RepB nanobody design

The target was the replication protein RepB from Bifidobacterium, possibly a single domain of it: MTIQTIRKKRPLPAKELAEAYGVSVRTIKYWNSQTREDWIDEQATLRESIRAYHDDDGHSWSQTAEHFNMTQGAVRQRAYRARKEREAEAKAARPE

Starting nanobody (the binder), numbered sequentially rather than by an antibody scheme: QVQLQESGGGLVQAGGSLRLSCAASGRTFSTYSMGWFRQAPGKEREFVAAIRAFTGKTKYVDSVKGRFTISRDNSKNTVYLEMNSLKPEDTAVYYCGAMKRGGYGGGFRVEGIYWGQGTQVTVSS

All structures and binding outcomes here were predicted computationally, and none was measured in an experiment.

R101L, in CDR3, was predicted to bind more tightly than the starting design and was kept. The binder gave up a salt bridge from Arg101 to RepB Glu42, and the leucine only grazed RepB Asn32. However, binder Ser33 and Arg52 gained hydrogen bonds to RepB Trp31 and the Asn32 backbone, respectively. Arg52 had also been paired with Glu42, so a second arginine there may have been redundant.

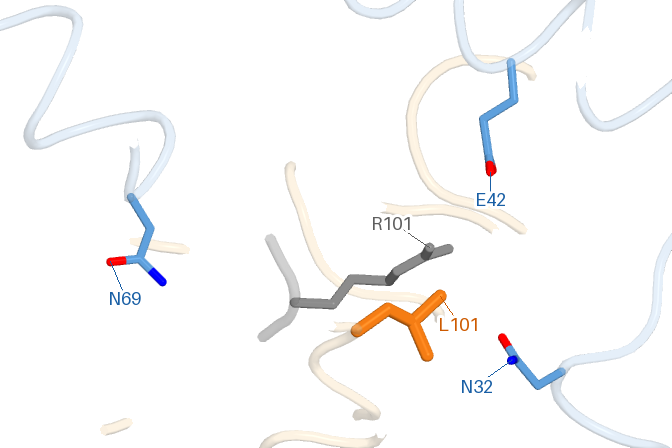
R101L near RepB Asn32, Glu42 and Asn69, with the old side chain gray, the new one orange and target residues blue. Only one of the repeated predictions is pictured each time, with dashes for its possible hydrogen bonds; the text goes by what most predictions agree on, which may be fewer bonds.

The double replacement F54Y/K100Q was computed to be favorable and was carried forward. In CDR2, Tyr54 kept the phenylalanine's packing against RepB Thr45, Leu46 and Phe68 and also reached Ser49. In CDR3, Gln100 touched RepB Asn69 more lightly than the lysine had. A ring with a polar tip plausibly suited the partly polar patch at Ser49, but neither replacement could be credited alone.

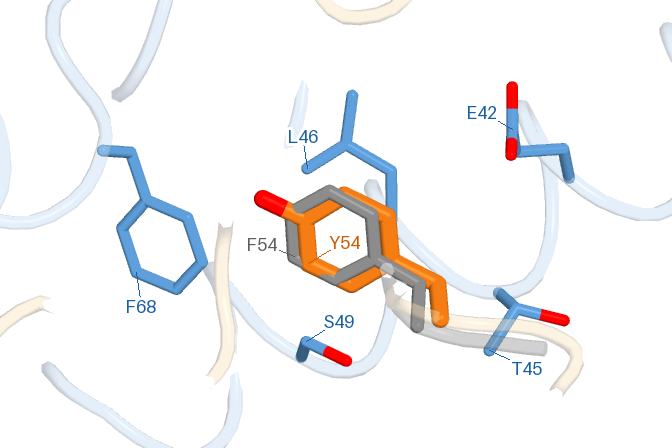
F54Y with RepB Glu42, Thr45, Leu46, Ser49 and Phe68.

With I113V, in CDR3, predicted binding was essentially unchanged, and the isoleucine stayed. Ile113 had rested on RepB Tyr21, Ile28 and Trp31, whereas the shorter valine met Ala20. Binder Phe108 gained packing on RepB Leu17 and Asn32, perhaps offsetting that loss and a lost hydrogen bond from binder Glu111 to RepB Asn69.

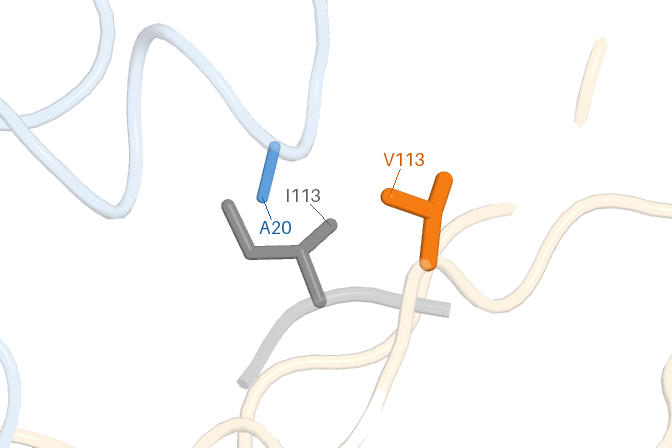
I113V beside RepB Ala20, with the old binder laid onto the new pose.

E111T gave a mutant that was predicted to bind more tightly, and it became the best design so far. The glutamate and the threonine at this CDR3 position both hydrogen-bonded to RepB Asn69, so the bond needed no negative charge. The binder shifted on the target, but the contacts did not explain the gain.

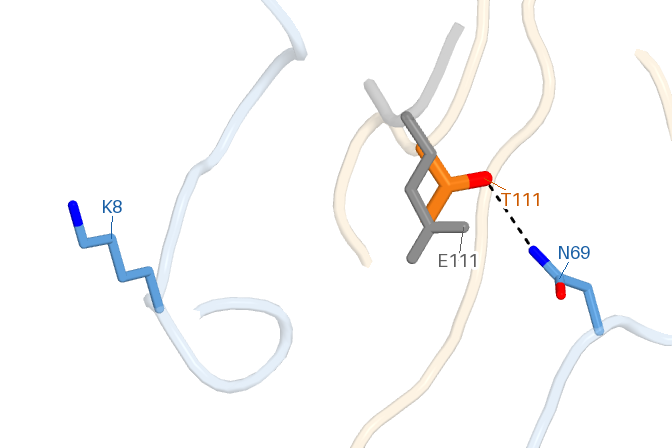
E111T with RepB Lys8 and Asn69.

M34Y, in CDR1, was computed to be strongly unfavorable and was dropped. Met34 had made only glancing contact with RepB Trp31, and the mutant could not be placed on the target with confidence. This position usually faces a nanobody's core, where a tyrosine may have disturbed the support for the loops.

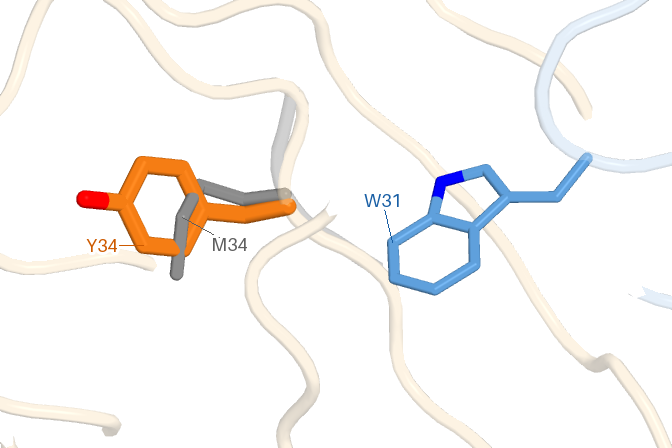
M34Y near RepB Trp31, with the mutant laid onto the earlier design's pose.

The Y54I/G103A mutant was predicted to bind much more weakly and was discarded. Tyr54 had by then spanned RepB Glu42, Thr45, Leu46, Ser49 and Phe68, of which isoleucine reached only Thr45 and Leu46. In CDR3, Ala103 packed against RepB Met70 but lacked the glycine's backbone hydrogen bond to Asn69. Either loss could have mattered.

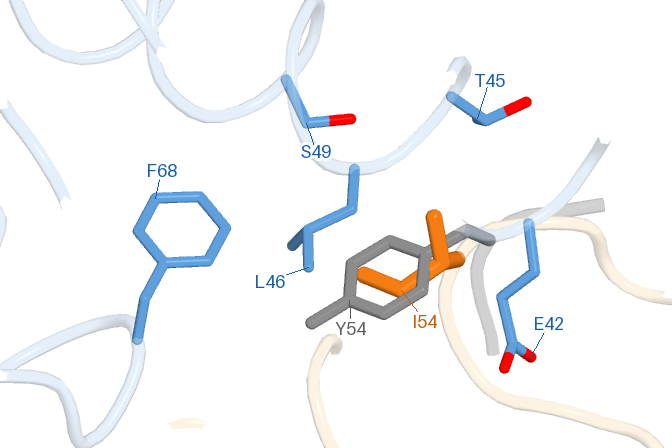
Y54I with RepB Glu42, Thr45, Leu46, Ser49 and Phe68.

Together, the CDR3 replacements M99R/Q100K were computed to be highly unfavorable, and neither was kept. Arg99 stayed on RepB Trp31 and replaced the methionine's packing on Asn32 with a hydrogen bond. Lys100 went beyond the glutamine's light touch, packing on RepB Phe68 and Asn69 and bonding to the His67 backbone. Partly burying two positive charges without acidic partners may have cost more than these contacts returned.

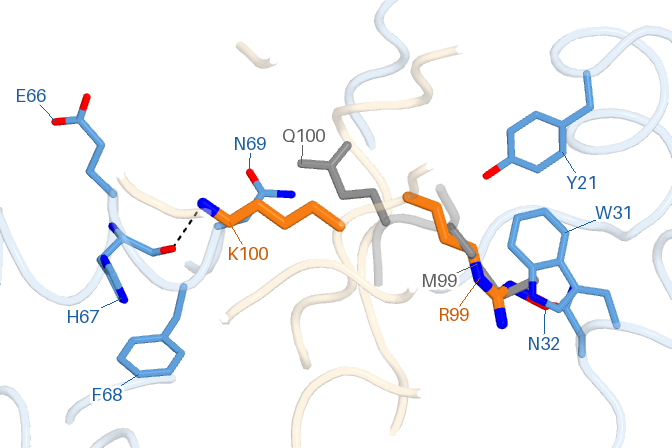
M99R/Q100K with RepB Tyr21, Trp31, Asn32, Glu66, His67, Phe68 and Asn69.

T55L, in CDR2, was predicted to bind more weakly and was set aside. Both side chains lay against RepB Asp41 and Glu42, an acidic surface that probably suited a small polar residue better than a larger hydrophobic one. Binder Phe47 also lost contact with RepB Trp31.

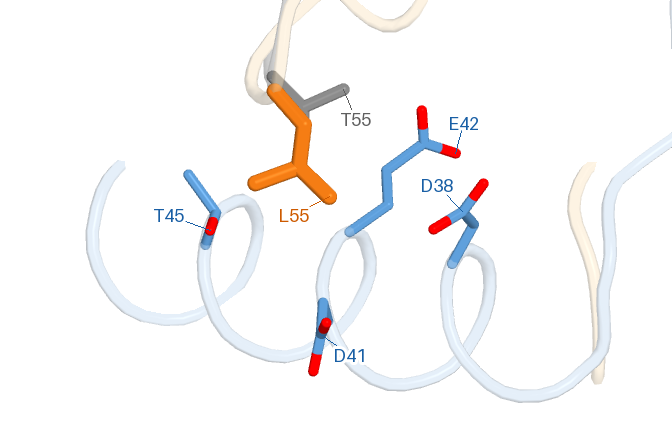
T55L with RepB Asp38, Asp41, Glu42 and Thr45.

On its own, Y54I was predicted to bind far more weakly than the best design so far, which was retained. The isoleucine again held RepB Thr45 and Leu46 while losing Glu42, Ser49 and Phe68. This replacement was thus enough for a large predicted loss without G103A, suggesting that the patch needed the breadth of a ring as well as hydrophobicity.

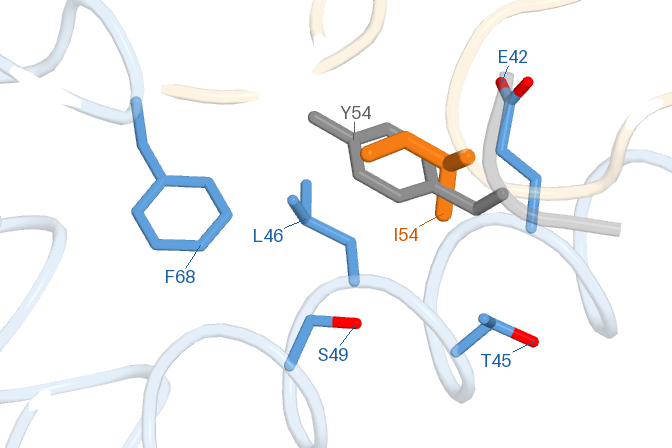
Y54I alone, with RepB Glu42, Thr45, Leu46, Ser49 and Phe68.

G97V, at the base of CDR3, was computed to be unfavorable and was not adopted. Valine packed against RepB Trp31, which the glycine had only brushed, and binder Thr111 and Ile113 gained backbone hydrogen bonds to RepB Lys8 and Ile6. These added contacts did not account for the loss, although the glycine may have been leaving useful room for the tryptophan.

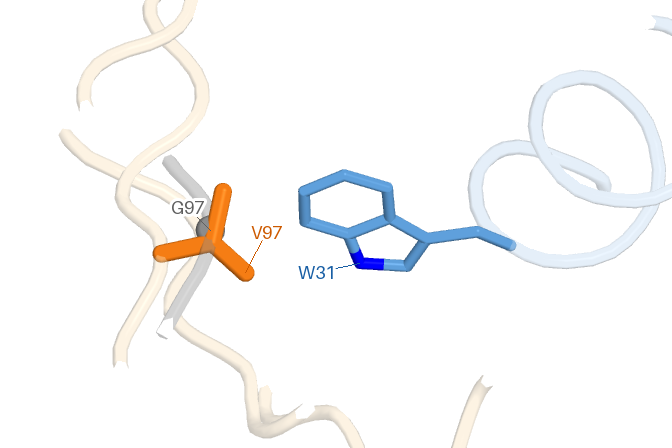
G97V beside RepB Trp31.

The CDR2 mutant R52I was predicted to bind much more weakly and was rejected. Arg52 had hydrogen-bonded to RepB Asn32, including its backbone, packed against Gln34 and formed a salt bridge with Glu42. An isoleucine side chain could supply neither hydrogen bonds nor charge, which probably explained why no reliable complex was obtained.

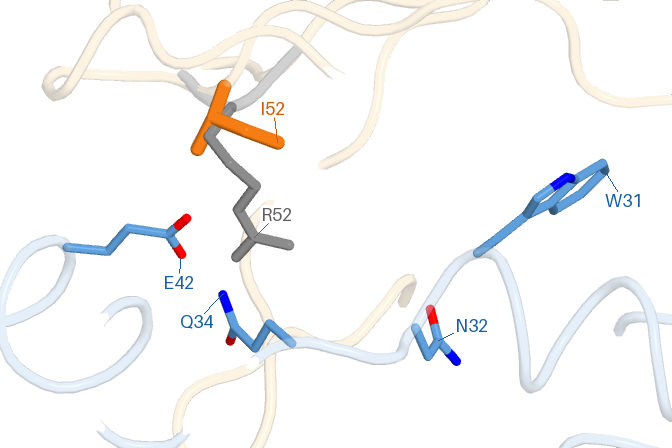
R52I with RepB Trp31, Asn32, Gln34 and Glu42.

For Y54K, the computed effect was strongly unfavorable, and the tyrosine remained. Its ring had covered the RepB patch around Leu46 and Phe68, and with lysine the binder's position became uncertain. Even with Glu42 nearby, a flexible, charged side chain appeared to be a poor substitute for an aromatic face.

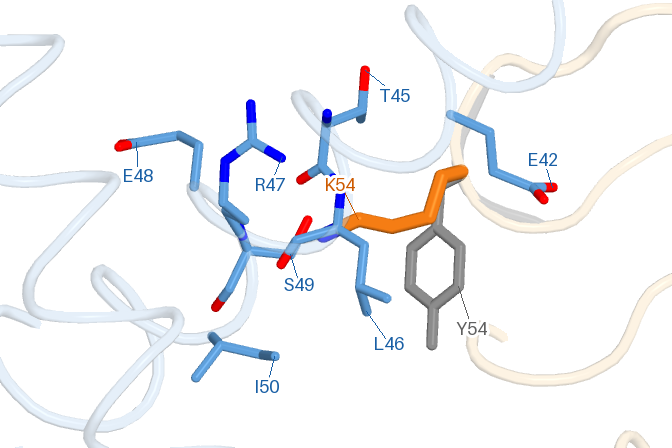
Y54K near RepB Glu42 and Thr45 through Ile50, with the mutant laid onto the earlier design's pose.

F108Y, in CDR3, was predicted to bind more tightly and became the best design so far. Tyrosine preserved the phenylalanine's contact with RepB Leu46 and added Met70, while binder Trp115 gained a hydrogen bond to the backbone of RepB Tyr21. The hydroxyl made no evident hydrogen bond, so the benefit may have come from better seating of the ring.

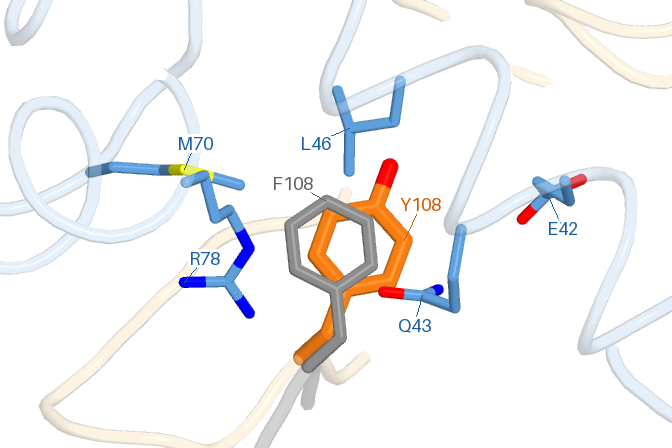
F108Y with RepB Glu42, Gln43, Leu46, Met70 and Arg78.

I113W was computed to be very unfavorable and went no further. Tryptophan met the same RepB residues as isoleucine, Tyr21, Ile28 and Trp31, but the binder moved. Its Arg52 lost a hydrogen bond to RepB Asn32, its Lys57 a salt bridge to Asp41, and its Leu101 a backbone bond to Asn69. The larger ring had probably overfilled the site.

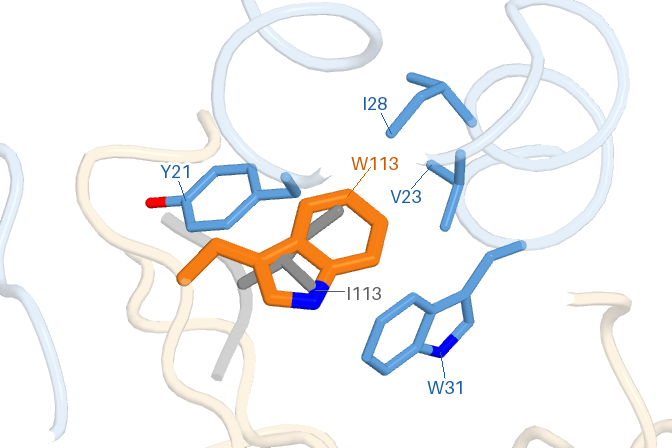
I113W with RepB Tyr21, Val23, Ile28 and Trp31.

A mutant carrying G102Y in CDR3 was predicted to bind more weakly, so the glycine was kept. Gly102 had scarcely met RepB Asn69, whereas tyrosine packed on both Asn69 and Pro11. Binder Gln100 and Tyr104 lost their respective contacts with those two residues, suggesting that the ring merely displaced its neighbors.

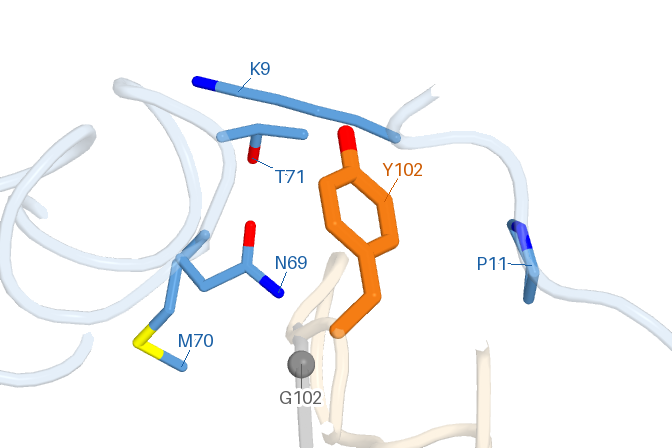
G102Y with RepB Lys9, Pro11, Asn69, Met70 and Thr71.

The CDR3 pair Y104K/Y108E was computed to be about neutral and was not carried forward. Tyr104 had packed on RepB Lys9 and Pro11, while the lysine only skimmed Thr71. Glu108 exchanged the tyrosine's contacts with RepB Leu46 and Met70 for packing and a hydrogen bond with Trp39. That new partner may have compensated, but the two effects could not be separated.

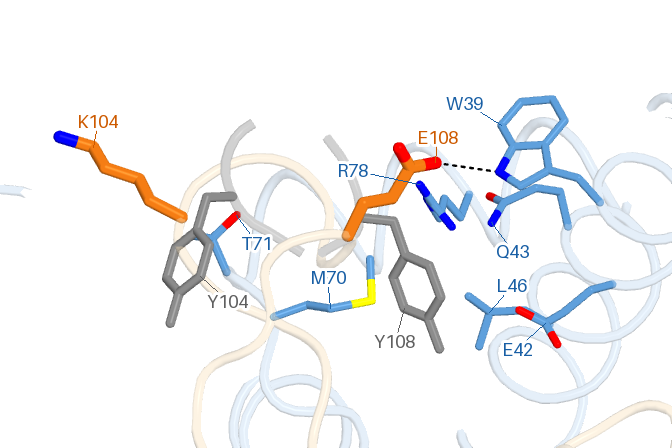
Y104K/Y108E with RepB Trp39, Glu42, Gln43, Leu46, Met70, Thr71 and Arg78.

G35L/R52Y was predicted to bind far more weakly and was discarded. In CDR1, Leu35 pressed on RepB Trp31, which glycine had hardly touched. Tyr52 retained the arginine's contact with RepB Gln34 but lost its hydrogen bond to Asn32 and salt bridge to Glu42. The binder shifted, and its Leu101 and Gly103 lost their backbone bonds to RepB Asn69. The missing arginine was a likely contributor, given R52I, though the leucine may also have interfered.

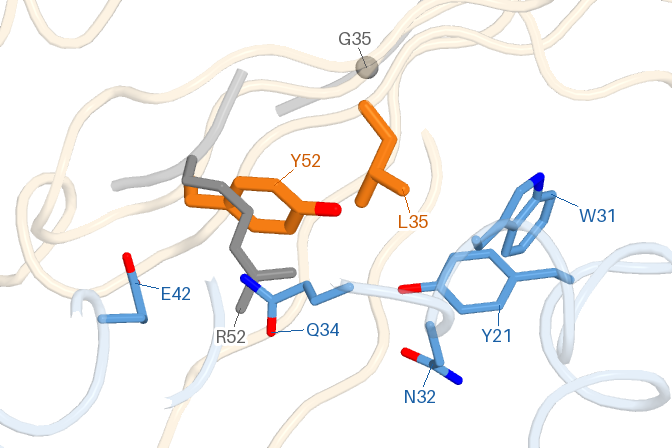
G35L/R52Y with RepB Tyr21, Trp31, Asn32, Gln34 and Glu42.

The combination G35L/K59Y was computed to be strongly unfavorable and was not kept. Leu35 again packed on RepB Trp31. In CDR2, Tyr59 packed on RepB Tyr30 and Trp31 and kept a hydrogen bond to the Ser33 backbone, but lost the lysine's bonds to the Tyr30 backbone and Ser33 side chain. The binder again shifted, consistent with crowding at Trp31, although G35L was never tried alone.

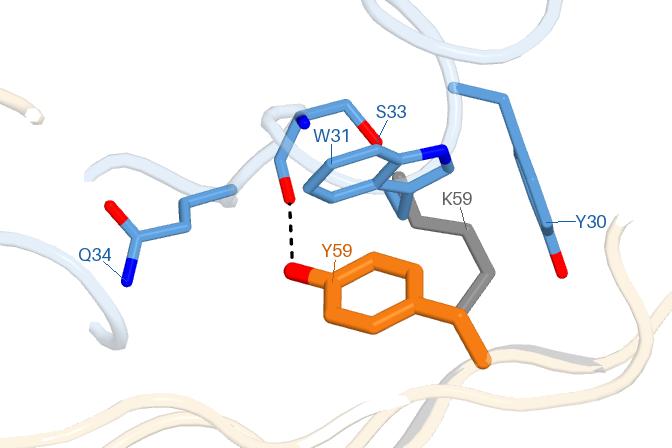
K59Y with RepB Tyr30, Trp31, Ser33 and Gln34, with the old binder laid onto the new pose.

The best design overall carried F54Y/K100Q/R101L/F108Y/E111T. It was predicted to bind much more tightly than the starting nanobody, and its interface was modelled with confidence.

Final sequence: QVQLQESGGGLVQAGGSLRLSCAASGRTFSTYSMGWFRQAPGKEREFVAAIRAYTGKTKYVDSVKGRFTISRDNSKNTVYLEMNSLKPEDTAVYYCGAMQLGGYGGGYRVTGIYWGQGTQVTVSS

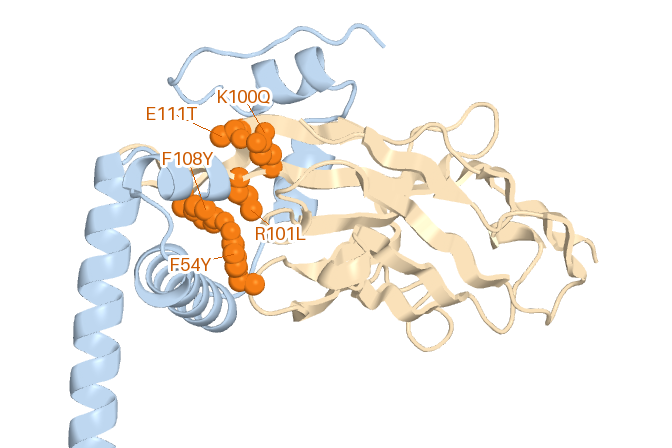
The final complex, with RepB pale blue, the binder pale orange and side chains that differ from the start shown as orange spheres.

Against RepB, the predictions favored two main anchors in the binder's CDR2: an aromatic ring at 54 across the target's Thr45, Leu46, Ser49 and Phe68, and arginine at 52 linking its Asn32 and Glu42. Beside them, binder Thr55 and Lys57 lined an acidic stretch of RepB, and Lys59 bonded to its Tyr30 and Ser33. Binder Phe37, Phe47, Met99, Ile113 and Trp115 enclosed RepB Trp31, with a medium-sized aliphatic residue preferred at 113. In CDR3, leucine was favored over arginine at 101 and threonine over glutamate at 111, with the Leu101 and Gly103 backbones and Thr111 holding RepB Asn69. Tyrosine was favored over phenylalanine at 108, although glutamate was tolerated there alongside Lys104.

The predictions argued against isoleucine or lysine at binder position 54, removal of Arg52, leucine at 55, and paired positive charges at 99 and 100. They also disfavored added bulk at 34, 97, 102 and 113, and possibly 35, even where the larger side chain made new contacts.